The nanobody covered a strand edge, the neighbouring helix and nearby loops of its target, an ATP-binding protein from Actinokineospora (possibly a single domain of it). Every structure and binding effect described here was computed, not measured.

Target sequence: MIEWAVFTARVPVRVEQLASIRARVRGWMADCAITHHARHDVVWAASEALSSAIDHLRGRPGSTGSEATLTLHVDPDVVVLTATDHFAWTDPGPAAVDGLRVIGEVTDRVTLTTDPDTRVSTLVAVFPR

Starting nanobody: QVQLVESGGGSVQPGESLRLSCQASGRTLSAYNMAWYRQAPGKQRELVARIYTDGSTKYGDSAWGRFTISRDNTRNTVYLQMTSLNVEDTAVYYCNGLMIIDERLHISIEYWGRGTQVTVSS

The predicted pose of the binder on its target:
């Protein structure tokens, strides 16, 4: 057994998807019988990651139709949220930084990395055991 | 958009020196912990040198005593002065920037350059 459970969703970076992604994560956790103590925080962190991406892309040229990939990895030792979008960050604005702090309040750490060649940005959030 | 661009790589002979430069655009470097990493063929990327926002430095084992990291905030540039180069220093050298958003919450933003090739051969 290499992993316990993995969720992956490609989601349009739009406000209409926030409630949908919460429902999808919640349903997946129920289907997998995931009972991790932070599971409700994971649901909200997933929507906050998408909300942060929405704020980051707001008003930027060429951002229409952008999608994000949300991945949750659950094993006995860790719960990890990864959010990847295809729009390179320059610097996050105040709203995007606020979103990272919201996620940080329910996680052990948050790192945002941008690949200079592909311009893919990846958020990794690690939840407490 | 923060972009890190390395320059100064090239081919040199053993014993020679090179100076690498990493220039940032989009933001000033004074808010960032800056570092040089390198990756030789078939090896994992390793830390060469780091310079913190307070000016303190840390060096990887392979760089100790031979390499010097420095920064010039007025030029928005970080340097790696390399001396006494040998064949084992052949690698792609990457500039890295790390901005600590919140130390209590362990939130950070990390930027990578595309790298510059250094080749040491006789």

Numbering runs sequentially along each chain and follows no antibody scheme. In the starting model, CDR3 lay alongside the strand, with binder H106, S108 and E110 forming backbone hydrogen bonds to target V110 and L112. Binder L105, I107 and I109 supplied nonpolar packing, while binder R27, D102, R104 and R114 formed salt bridges with target D91, R101, E105 and D117, respectively. This was the initial working design.

## Round 1

G26R/R27Q left computed binding essentially unchanged and was not kept. Binder position 26 made no lasting contact before or after. Q27 only grazed target D91, where R27 had formed a salt bridge. That bridge may have been dispensable, although new CDR3 contacts could have compensated.

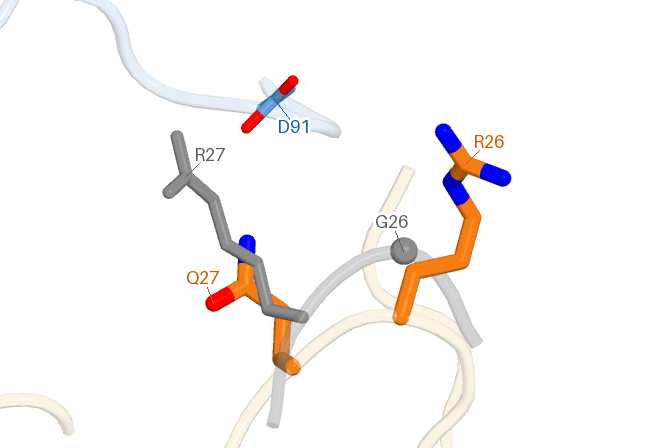
R27Q and G26R with target D91, showing old side chains in gray, new ones in orange and target residues in blue. Only one of the repeated predictions is pictured each time, with dashes for its possible hydrogen bonds; the description keeps to bonds found in a majority of the models.

## Round 2

G26R/I109N/E110H gave a large predicted loss, and the binder could no longer be placed reliably. Binder I109 had rested against target P92 and L112, and binder E110 had hydrogen-bonded to target T113. Since G26R was tolerated earlier, the CDR3 substitutions were likelier causes, particularly polar asparagine at a nonpolar site.

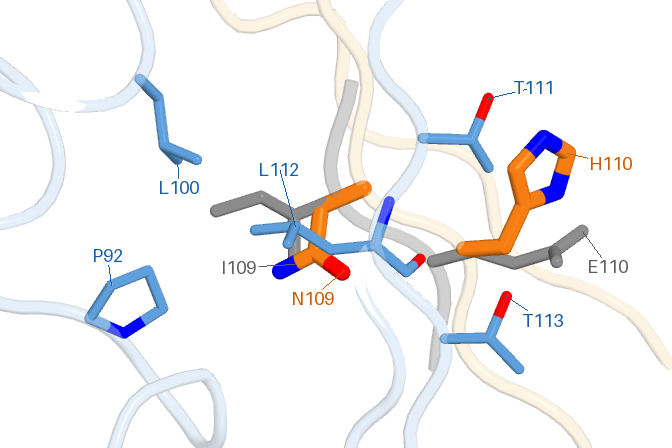
I109N and E110H with target P92, L100, L112 and T113.

## Round 3

With G26A/L105S, computed binding went down sharply and no dependable complex emerged. Binder L105 had covered target G104 and E105 on the helix, which a small, polar serine probably could not do.

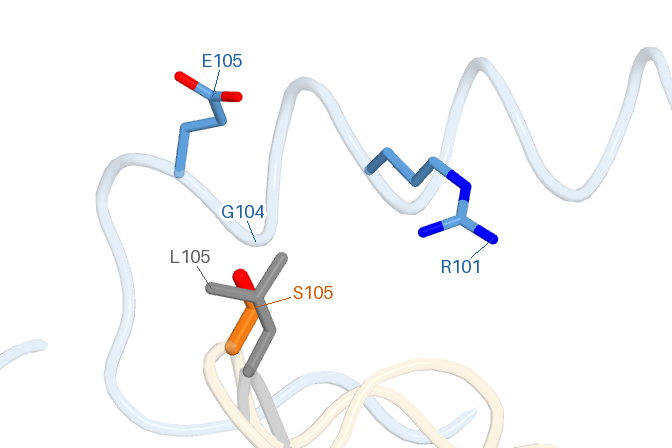
L105S with target R101, G104 and E105.

## Round 4

Y32R/I107F/Y111K was predicted to be highly damaging, leaving the binding mode uncertain. Binder I107 had nestled among target L100, R101, G104 and V110, where phenylalanine may have been too bulky. Binder Y111 had bonded to the backbone of target T90, so its replacement could also have mattered.

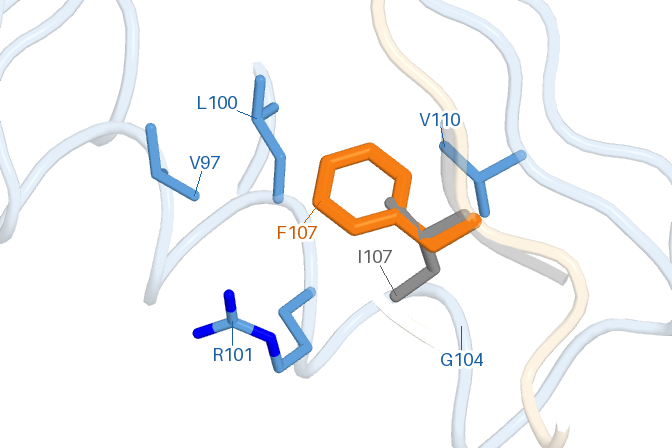
I107F with target L100, R101, G104 and V110.

## Round 5

Predicted affinity was far lower for Y32S/L105V/Y111K, which lacked a trustworthy bound model. Valine may have fallen short of the helix surface that binder L105 reached. However, this round shared Y111K and the loss of binder Y32 with the previous one, so the cause remained open.

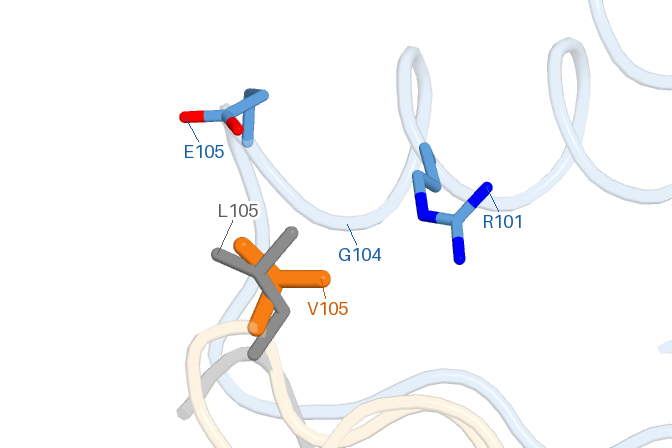
L105V with target R101, G104 and E105.

## Round 6

M99I/S108G was expected to reduce affinity. Binder position 99 had no persistent contact either way. G108 retained the backbone bonds to target V110 and L112, but binder I109 stopped packing against L112. Glycine's flexibility may have loosened the middle of the paired strand.

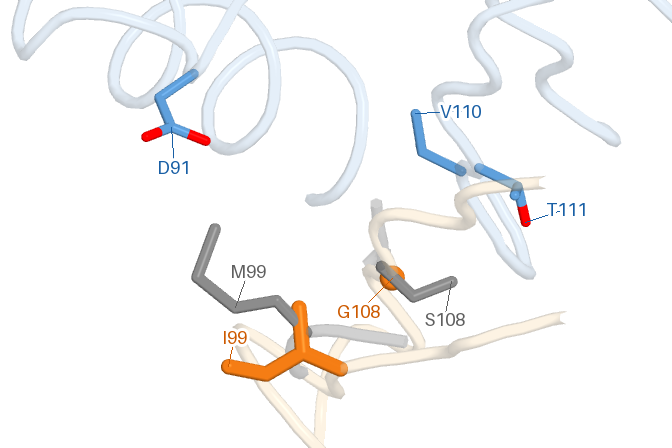
S108G and M99I with target D91, V110 and T111.

## Round 7

Y32L/D102Y/E110R brought a steep predicted loss, with no reliable placement. Tyrosine removed the charge that had paired binder D102 with target R101, while arginine reversed the charge beside target T113. Either change could have contributed.

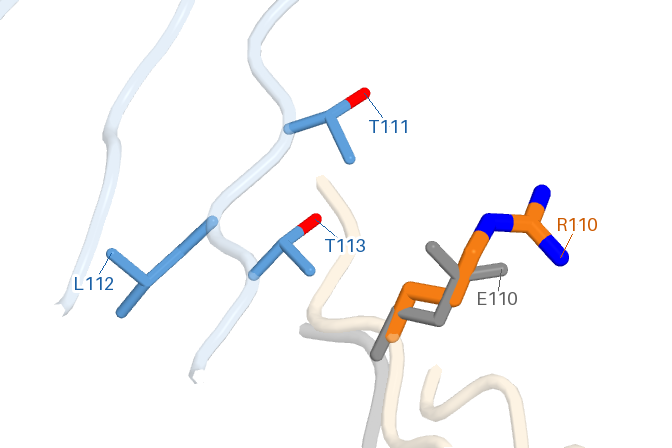
E110R with target T111, L112 and T113.

## Round 8

Computed binding went far down with L105I/S108H, and the complex was too uncertain to inspect. Isoleucine branches closer to the backbone than leucine and may have fitted the target helix poorly, but histidine within the paired strand could not be excluded as the cause.

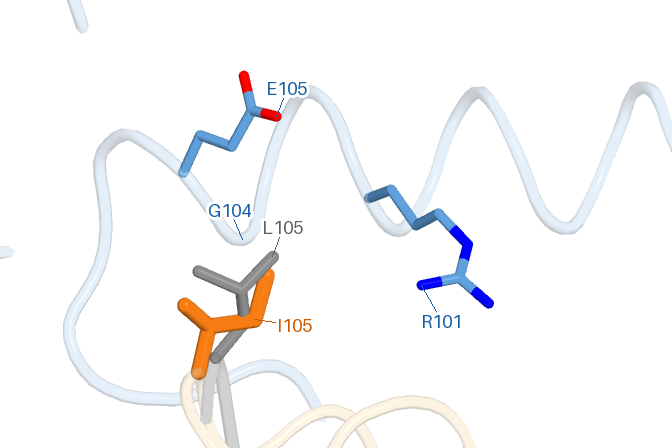
L105I with target R101, G104 and E105.

## Round 9

R27K/R104Q/I107N was expected to reduce affinity greatly and yielded no credible pose. Glutamine could not maintain binder R104's salt bridge to target E105. Asparagine probably suited the site poorly too, because burying an amide against target L100 and V110 would be costly.

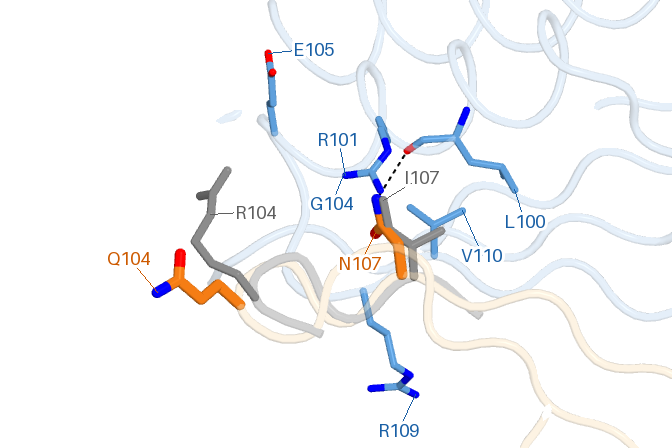
I107N and R104Q with target L100, R101, E105 and V110.

## Round 10

For I107Y/E110F, predicted affinity was much lower, without a convincing bound structure. An aromatic ring at binder position 107 may again have crowded the space between helix and strand, and phenylalanine's side chain could not hydrogen-bond to target T113. The starting nanobody remained the working design.

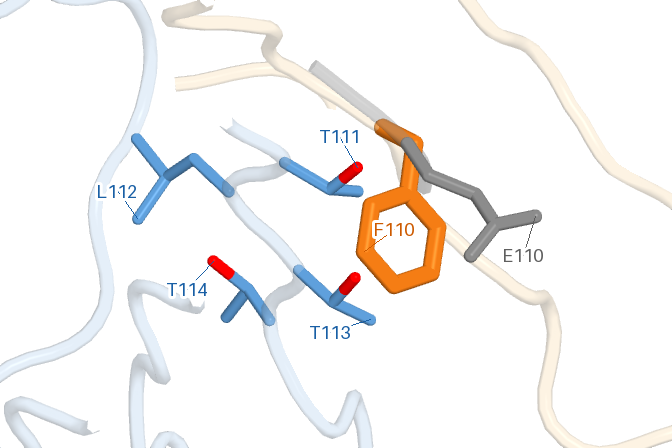
E110F laid onto the earlier design's pose, with target T111, L112, T113 and T114.

## Round 11

T57I/I107V gave a predicted gain and became the working design. Binder position 57, in CDR2, made no stable contact in either form. V107 still touched target L100 and V110 but gave up R101 and G104. Binder I101 now packed against target R101, and binder I109 against L100, while binder S108 bonded to target T111 and binder Y111 released T90. The smaller valine may have let CDR3 settle better, though it was never tested alone.

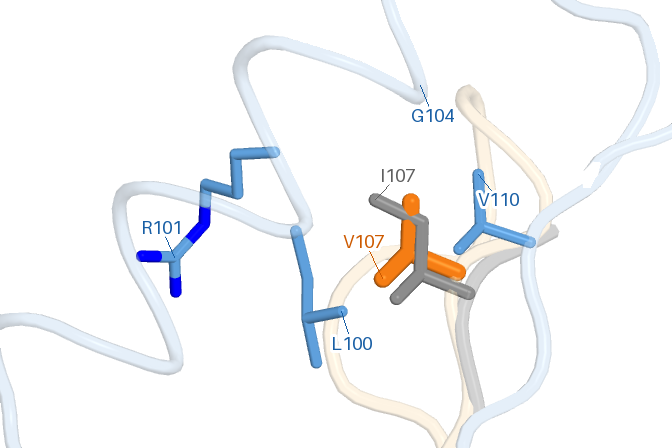
I107V with target L100, R101, G104 and V110.

## Round 12

Computed binding went up with T28S/Y32F/H106G, and all three substitutions were carried forward. Neither CDR1 position engaged the target consistently. G106 kept the backbone bond to target V110 but lost histidine's packing against R109, and binder I101 drew back from target R101. These contacts did not explain the gain.

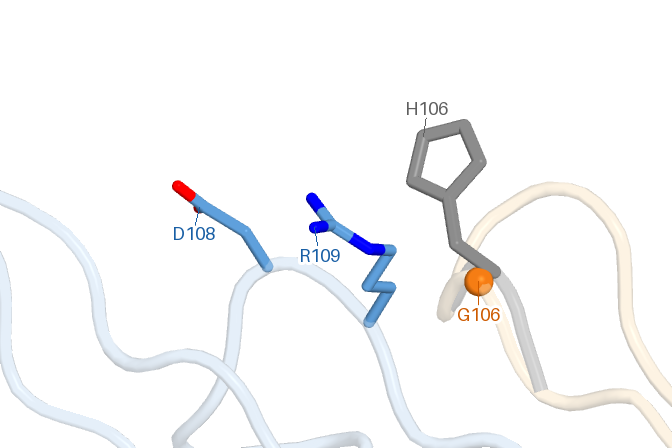
H106G with target D108 and R109.

## Round 13

L105E/G106D was predicted to be severely damaging and was dropped. In the working design, binder L105 lay against target R101, G104 and E105, whereas glutamate reached only G104. Binder D106 kept the backbone bond and touched target R109. Lost nonpolar coverage and repulsion from the target's own E105 were plausible causes.

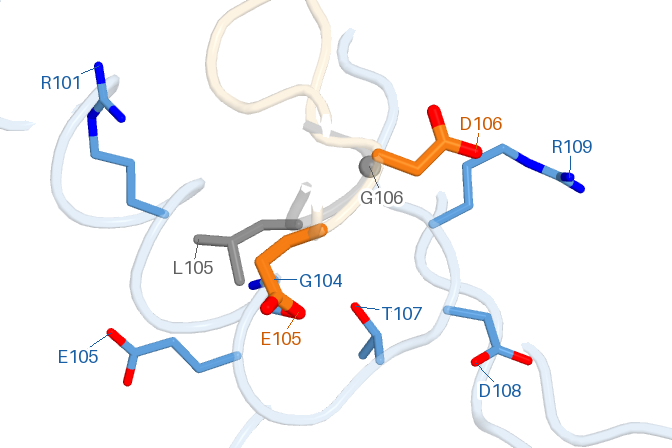
L105E and G106D with target R101, G104, E105 and R109.

## Round 14

M99L/S108Y was expected to enhance affinity, and both substitutions joined the working design. Binder position 99 still had no regular partner. Y108 preserved the backbone pairing and traded serine's hydrogen bond to target T111 for packing against R109, whose long side chain may suit a broad ring. Binder I109 lost its packing with target L112, as in round 6, so that contact was apparently not decisive.

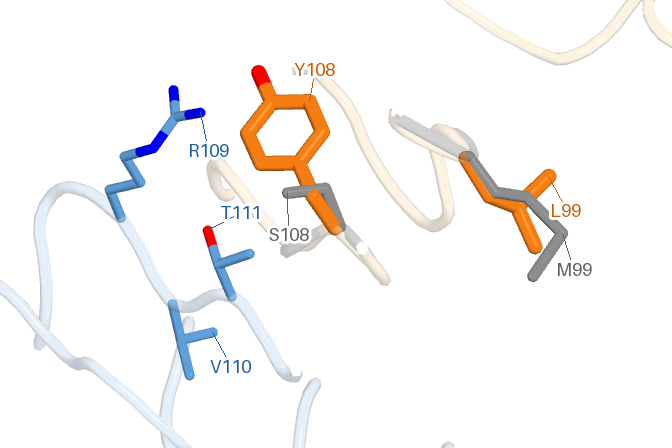
S108Y and M99L with target R109, V110 and T111.

## Round 15

I101D/V107E produced a large predicted loss and was discarded, with no well-defined complex. Binder I101 had only brushed target V97 and R101, but V107 had sat against L100 and V110. Placing a charge on that hydrophobic patch was probably the greater problem.

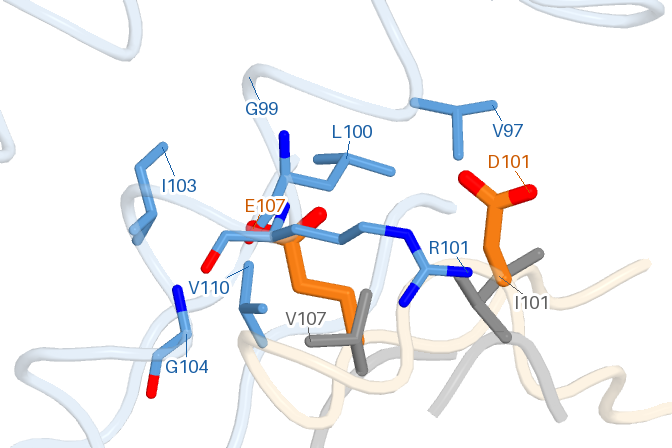
V107E and I101D laid onto the earlier design's pose, with target V97, L100, R101 and V110.

## Final design

The best design came from round 14 and carried T28S/Y32F/T57I/M99L/H106G/I107V/S108Y. Its predicted affinity was far higher than the starting nanobody's, and its interface was modelled with confidence.

Final sequence: QVQLVESGGGSVQPGESLRLSCQASGRSLSAFNMAWYRQAPGKQRELVARIYTDGSIKYGDSAWGRFTISRDNTRNTVYLQMTSLNVEDTAVYYCNGLLIIDERLGVYIEYWGRGTQVTVSS

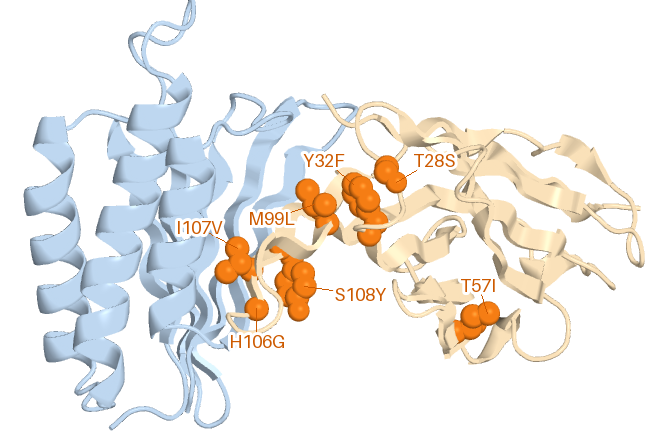
The final complex, with the target pale blue, the binder pale orange and side chains that differ from the start as orange spheres.

The predictions favored a CDR3 whose positions 106, 108 and 110 paired through the backbone with target V110 and L112. The preferred binder side chains were leucine at 105 against the helix, a compact aliphatic residue at 107 on target L100 and V110, isoleucine at 109 against P92 and L100, and glutamate at 110 beside T113. Glycine fitted at 106, and tyrosine at 108 added packing on target R109. Framework Q1, W112 and R114 held the target's loops, whereas the original CDR salt bridges were absent from the final interface.

Because substitutions always came in groups, these individual preferences remained inferences. On that evidence, the predictions favored avoiding aromatic, polar or charged residues at binder position 107, glycine at 108, and replacements of binder L105, I109 or E110.